Researcher: The target is a bacterial MacB-like periplasmic core domain-containing protein, possibly just one domain of it.

Target sequence: MTFLPEEDQEFLDSNGIPHELLTEDDGNAKRRGVLFTGFALTGNLRMQQNGSLAVPETCDVLVLIPDGYATTKLDSFYTSLHLKRPDGSDPQNATVTQTLFGKAWQFWSRHLDANDWRVGVDGLRTYLSYVRGELRGA

Starting minibinder: MTKEKLEKLIDLVGDFAEENGIQPEAFDEFFSSLEEAKELREFAKKELEKVEDPDRRLKVLHAKWFLDHAIEAREEELAAQ

Computed backbone of the complex, before any changes:
């Protein structure tokens, strides 16, 4: 059973997009997220590995689903690796680590322009394309 | 002219499944000026208001987001001079 809008769940299933639906409740807040496993990276980013910078081929991407979605747009995403620019610096607005669903994530505070989001039309197909672009251009 | 330039950008960004597109830092390879890029972005924004086909909408969005990044990077570069 999914907490996603039907259109989103059909999109993920029809395109064979690997994903898991996550929930947590810490007594004060309930969170829902979609975990995208094996998300392909384009070779432009690095990670610290064994004292040097390596080029990861994939990571996991977490997208939080706000209570008002899909009226409320999606706005931030998280990566399972702490991704860095080739010079070892953090990408813009991606310096913070957060614990969500029992794991540590790099938080990408990247803002989709509100005028680019159309309620009733845009969804995870839209937002995943945004995430790919943000990771490619970091 | 502007419509043709937008269609070329859409093809470069949308068809490659993000494998072969222009990086935002390659501004000078695709645009002759910051003004040209800003005009194309405004044209893309108007196209987004009109487009009804979801697949077409996503293609235009992808191009518009590329333009946002390219313009921001160029403006930051100029501000650092």
């Amino acid at each position: 059973m999914t907490f996603l809008p039907e259109e989103d769940q059909e999109f993920l299933d029809s395109n064979g997009i690997p994903h898991e639906l996550l929930t947590e409740d810490d007594g004060n807040a309930k969170r829902r997220g979609v975990l995208f496993t094996g998300f392909a990276l384009t070779g432009n980013l690095r990670m610290q590995q064994n004292g040097s910078l390596a080029v990861p081929e994939t990571c996991d991407v977490l997208v939080l689903i706000p209570d008002g979605y899909a009226t409320t747009k999606l706005d931030s995403f998280y990566t399972s690796l702490h991704l860095k620019r080739p010079d070892g610096s953090d990408p813009q607005n991606a310096t913070v680590t957060q614990t969500l669903f029992g794991k540590a994530w790099q938080f990408w505070s990247r803002h989709l322009d509100a005028n680019d989001w159309r309620v009733g039309v845009d969804g995870l197909r839209t937002y995943l394309s945004y995430v790919r672009g943000e990771l490619r251009g970091a | 002219m502007t419509k043709e330039k937008l269609e070329k950008l859409i093809d470069l960004v949308g068809d490659f499944a993000e494998e072969n597109g222009i990086q935002p830092e390659a501004f000078d390879e695709f645009f002759s000026s910051l003004e040209e890029a800003k005009e194309l972005r405004e044209f893309a924004k108007k196209e987004l208001e009109k487009v009804e086909d979801p697949d077409r909408r996503l293609k235009v969005l992808h191009a518009k987001w590329f333009l946002d990044h390219a313009i921001e990077a160029r403006e930051e570069e100029l501000a650092a001079q």

Modeller: Every structure and change in binding described here is computed, not measured.

Researcher: The first trial is H69R. His69, in the binder's third helix, hydrogen-bonds to the target's Glu134. If this were the only difference from the starting design, would binding remain the same?

Modeller: Yes, it is predicted to stay about the same. Arg69 forms a salt bridge with Glu134 and rests against the target's Gly133, while the binder's Asp55 pairs with the target's Arg125. Exposed charge pairs compete with water, which may limit their value. The start remains the working design.

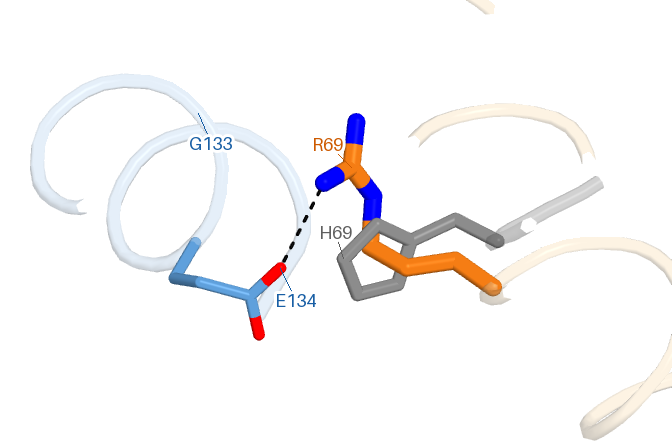
H69R beside the target's Gly133 and Glu134, with the old side chain gray, the new one orange and target residues blue. Here and below, any dashes link polar atoms that lie close in one sampled model; some don't hold up in repeat predictions, and the text doesn't count them.

Researcher: Glu49, in the binder's second helix, only grazes the target's Arg118. Does E49D improve binding?

Modeller: No, the prediction is roughly neutral. Asp49 hydrogen-bonds to Arg118 through its backbone, while the binder's Trp65 loses contact with the target's Thr126. These small changes may cancel, and Glu49 stays.

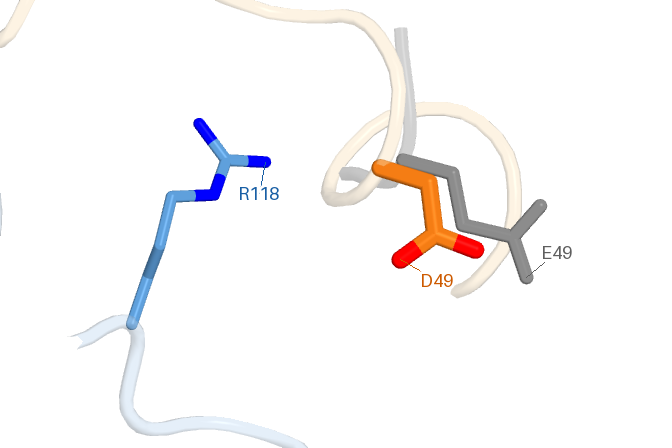
E49D with the target's Arg118.

Researcher: The binder's Glu25 sits in a loop and has no consistent contact with the target. E25K: keep or toss?

Modeller: Either, as predicted binding hardly moves. Lys25 also makes no lasting contact, although the binder's Trp65 comes away from the target's Thr126 and Ser129. The charge reversal seems tolerated, but it isn't carried forward.

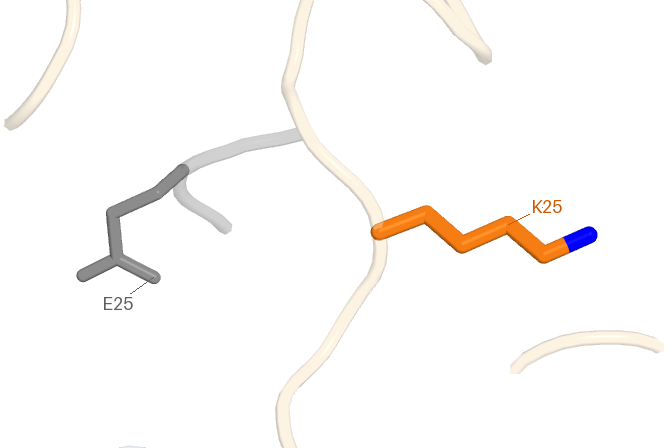
E25K, with the old binder overlaid on the new pose and no target residue near enough to draw.

Researcher: Leu61, in the binder's third helix, lies against the target's Asp116. Would L61V alone leave binding unchanged?

Modeller: No, predicted binding falls sharply, and the binder can no longer be placed reliably. Valine is shorter and less comfortable in a helix, so it may both leave a gap and unsettle the neighbouring contacts. Leu61 stays.

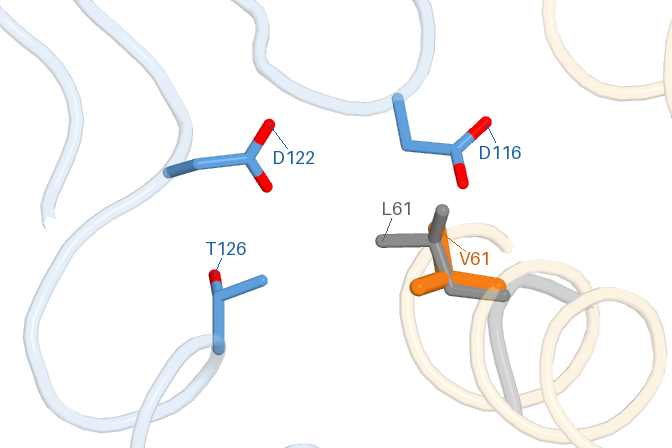
L61V overlaid on the earlier design's pose, with the target's Asp116, Asp122 and Thr126.

Researcher: Ala17, in the binder's first helix, just brushes the target's Arg136. Does A17Q help?

Modeller: No, it is computed to be about neutral. Gln17 finds no regular partner on the target, so its amide probably has little to contribute. The working design keeps alanine.

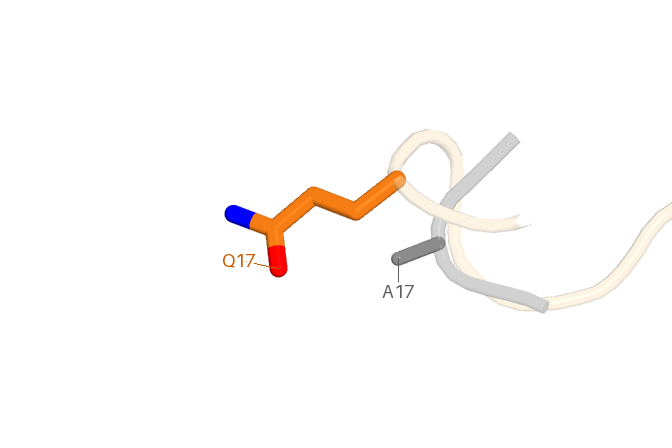
A17Q, with the old binder overlaid on the new pose and no target residue within drawing range.

Researcher: Back to the binder's Glu49 and its slight contact with the target's Arg118. E49M: keep or toss?

Modeller: Either; modelled binding is essentially unaffected. Met49 skims Arg118 just as lightly. Since glutamate, aspartate and uncharged methionine fare alike, this side chain probably matters little. Glu49 remains.

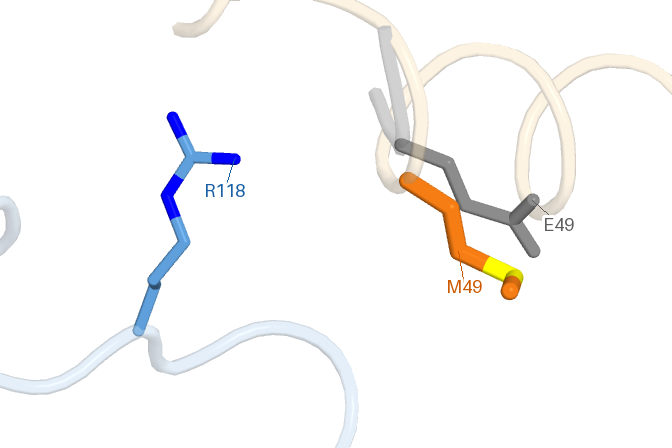
E49M with the target's Arg118.

Researcher: Ala70, in the binder's third helix, has no persistent target contact. With only A70V changed, would binding remain the same?

Modeller: Yes, or nearly so in the prediction. Val70 doesn't engage the target either, so the extra bulk apparently sits outside the interface. The mutation is left out.

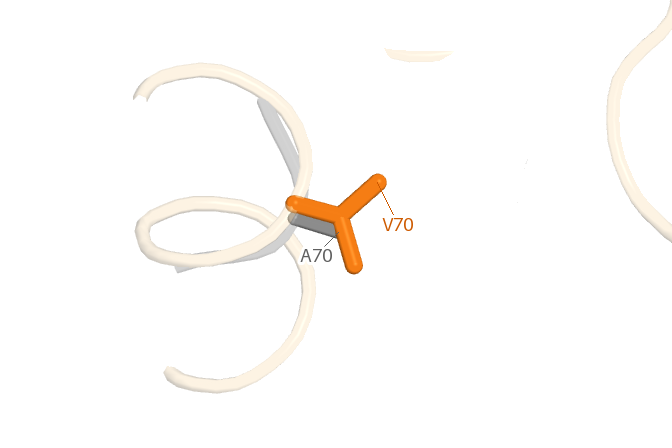
A70V, with no target residue close enough to show.

Researcher: Lys64, in the same binder helix, forms salt bridges with the target's Asp113 and Asp116 and leans against the latter. Does K64L improve binding?

Modeller: No, it makes predicted binding much worse, with no dependable bound arrangement. Leucine offers hydrocarbon for packing but no charge, which likely leaves those aspartates without their partner. Lys64 stays.

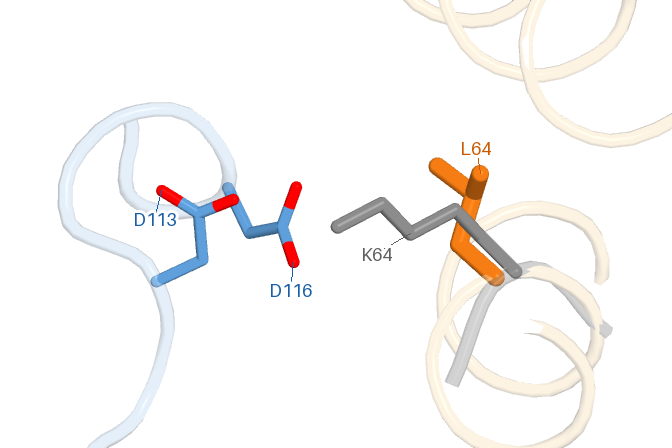
K64L overlaid on the earlier design's pose, with the target's Asp113 and Asp116.

Researcher: K64Q replaces the same lysine, which bridges those target aspartates, with a neutral polar side chain. Keep or toss?

Modeller: Toss; predicted binding worsens greatly, and again the placement is uncertain. Glutamine can donate hydrogen bonds, but that seems insufficient to replace lysine's charged tip between the carboxylates.

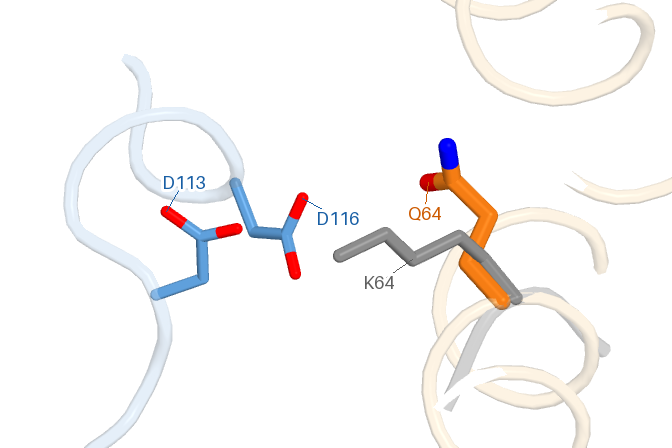
K64Q overlaid on the earlier design's pose, with the target's Asp113 and Asp116.

Researcher: E25D shortens the binder's loop glutamate, which has no regular target partner. If that were the only difference, would binding remain the same?

Modeller: No, it is predicted to increase greatly. Asp25 makes no lasting target contact itself, but the binder's nearby Ile22 now settles against the target's Gly133 and Glu134, with a hydrogen bond between its backbone and that of Gly133. The binder's Trp65 loses contact with the target's Ser129. Aspartate often stabilizes turns, so it may shape the loop for docking, though the contacts don't establish that. The E25D variant becomes the working design.

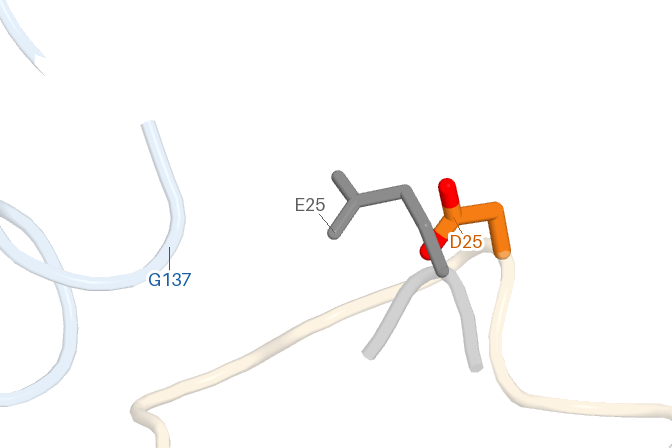
E25D with the target's Gly137.

Researcher: Asp68, in the binder's third helix, sits near the target's Asp113 and Asp116, which share its negative charge. Does D68E improve binding?

Modeller: No, computed binding is much worse. Glu68 is still close to Asp116, and the binder's Ile22 loses its hold on the target's Gly133 and Glu134. The longer side chain may fit poorly and disturb the loop's seating indirectly. Asp68 stays.

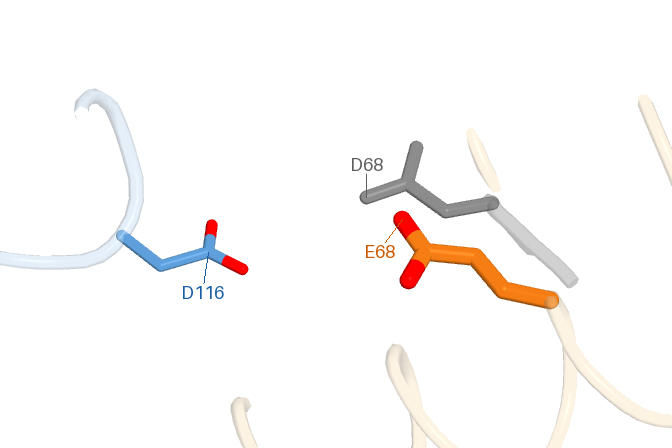
D68E with the target's Asp116.

Researcher: Leu48, in the binder's second helix, hydrogen-bonds through its backbone to the target's Arg118. L48Q: keep or toss?

Modeller: Toss; the predicted loss in binding is large. Gln48 retains that bond and adds one to the backbone of the target's Asn115. The binder's Glu72 also bonds to the target's Gln92, and its Trp65 regains the target's Ser129. Yet the binder's Ile22 again leaves the target's Gly133 and Glu134. Leucine may support the packing that positions the binder, and the new polar contacts apparently don't compensate.

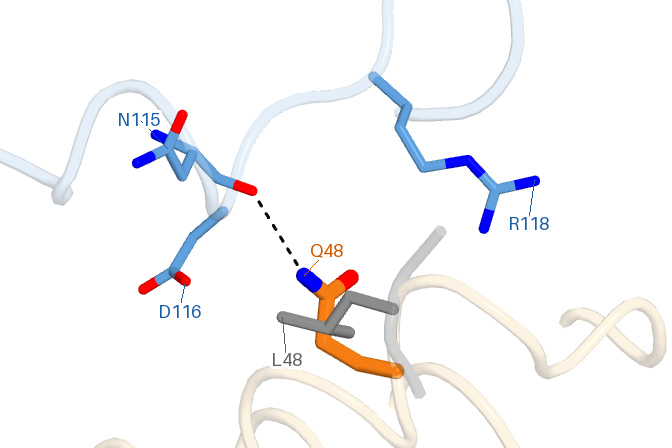
L48Q with the target's Asn115, Asp116 and Arg118.

Researcher: The binder's loop residue Ile22 rests on the target's Gly133 and Glu134, with a backbone bond to Gly133. Would I22F alone leave binding as it is?

Modeller: No, predicted binding increases. Phe22 preserves those contacts and also reaches the target's Tyr130, although the binder's His62 stops packing against the target's Ser129. Glycine leaves an open spot on the target helix, which probably lets the flat ring lie close and extend to the tyrosine. I22F joins E25D in the working design.

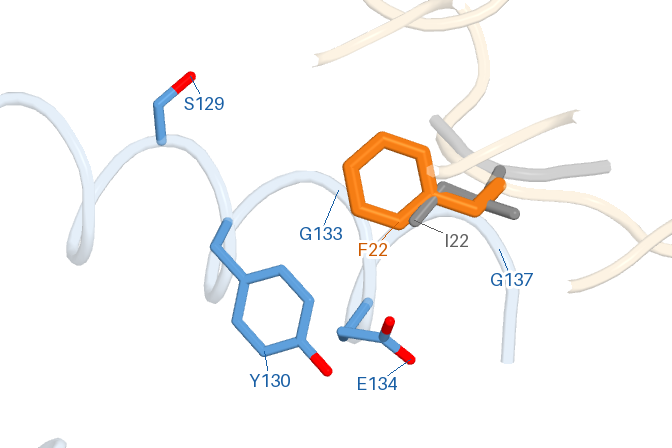
I22F with the target's Ser129, Tyr130, Gly133, Glu134 and Gly137.

Researcher: The binder's Asp68 still faces the like charges of the target's Asp113 and Asp116. Does D68Y improve binding?

Modeller: No, it is predicted to be far worse, and no trustworthy bound structure emerges. Tyrosine removes the negative charge, but its ring may be too bulky here. Asp68 is retained.

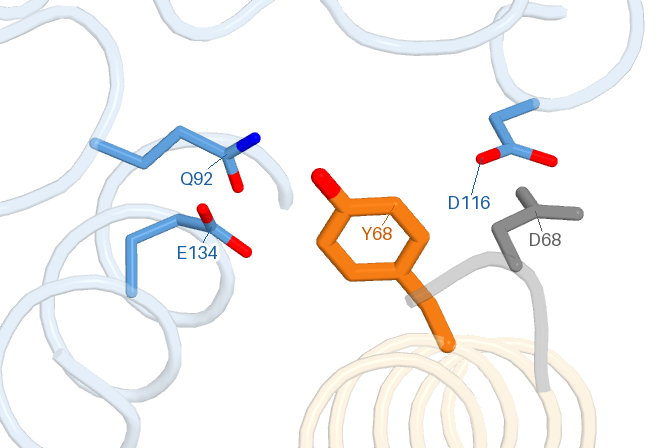
D68Y with the target's Gln92, Asp116 and Glu134.

Researcher: D68R turns that binder aspartate, beside the same acidic pair, into a positive residue. Keep or toss?

Modeller: Toss; modelled binding worsens sharply. The binder shifts, and Arg68 pairs with the target's Glu134 while approaching the similarly charged target Arg110. The binder's His62 and Trp65 gain contact with the target's Ser129, and its His69 with the target's Gly137, but its Phe22 loses the target's Tyr130 and Gly133. Negative, neutral and positive replacements are all larger than aspartate and all fare badly, which suggests size matters more than charge here.

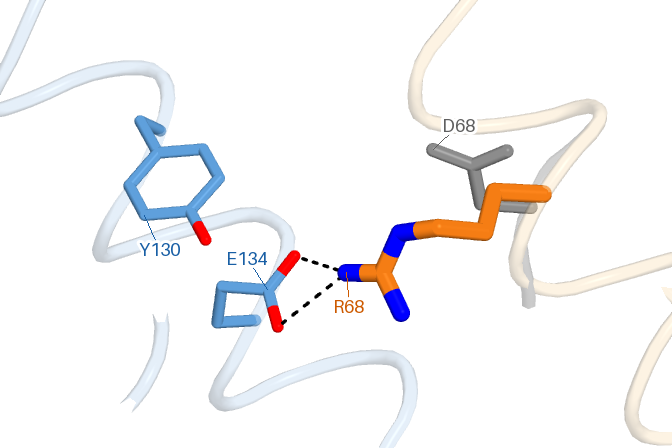
D68R, with the old binder overlaid on the new pose and the target's Tyr130 and Glu134 shown.

Researcher: K64R keeps the positive charge with which the binder's Lys64 engages the target's Asp113 and Asp116. With just that change, would binding remain the same?

Modeller: No, a large decrease is predicted. Arg64 pairs only with Asp116, and the binder moves. Its Phe16, Asp55 and Trp65 pick up the target's Leu128, Arg125 and Ser129 respectively, but its Phe22 again loses the target's Tyr130 and Gly133. Together with leucine and glutamine, this suggests the site needs both lysine's charge and its slender shape. Lys64 stays.

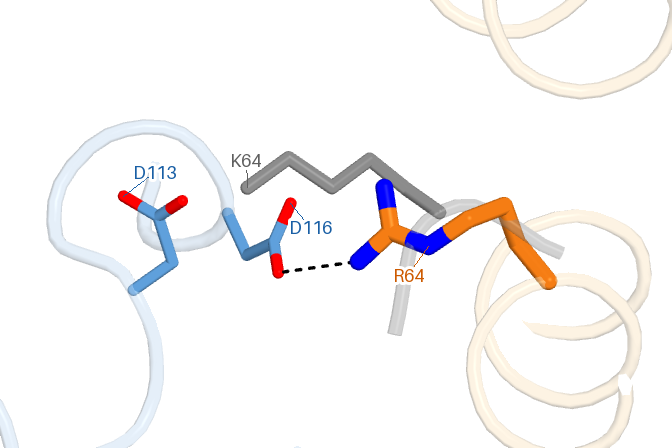
K64R with the target's Asp113 and Asp116.

Researcher: Which design comes out best overall?

Modeller: The one carrying I22F+E25D. It is predicted to bind far better than the start, with a confidently modelled interface.

Final sequence: MTKEKLEKLIDLVGDFAEENGFQPDAFDEFFSSLEEAKELREFAKKELEKVEDPDRRLKVLHAKWFLDHAIEAREEELAAQ

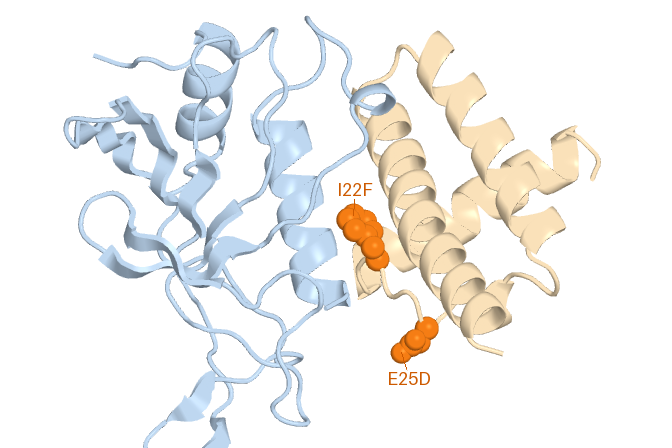
The whole final complex, with the target pale blue, the binder pale orange and the side chains that differ from the start as orange spheres.

Researcher: What does this target want from a binder?

Modeller: The predictions favor a binder helix seated against the target's acidic patch, with lysine at 64 bridging Asp113 and Asp116, leucine at 61 against Asp116, and a compact aspartate at 68 despite its charge. Along that helix, the binder's Arg57 pairs with the target's Asp122, and its Trp65 bonds to Asp116 while covering the target's Thr126 and Tyr130, though neither binder position is tested by mutation. Binder position 48 does better with leucine than glutamine.

They also favor a binder loop lying on the target's last helix, with an aromatic ring at 22 over Tyr130, Gly133 and Glu134, and aspartate at 25 as likely indirect support. The substitutions tried at binder positions 17, 49, 69 and 70 make little predicted difference. The changes to avoid are replacing Lys64, shortening Leu61, enlarging Asp68, and gaining polar contacts at the cost of pulling that loop off the target.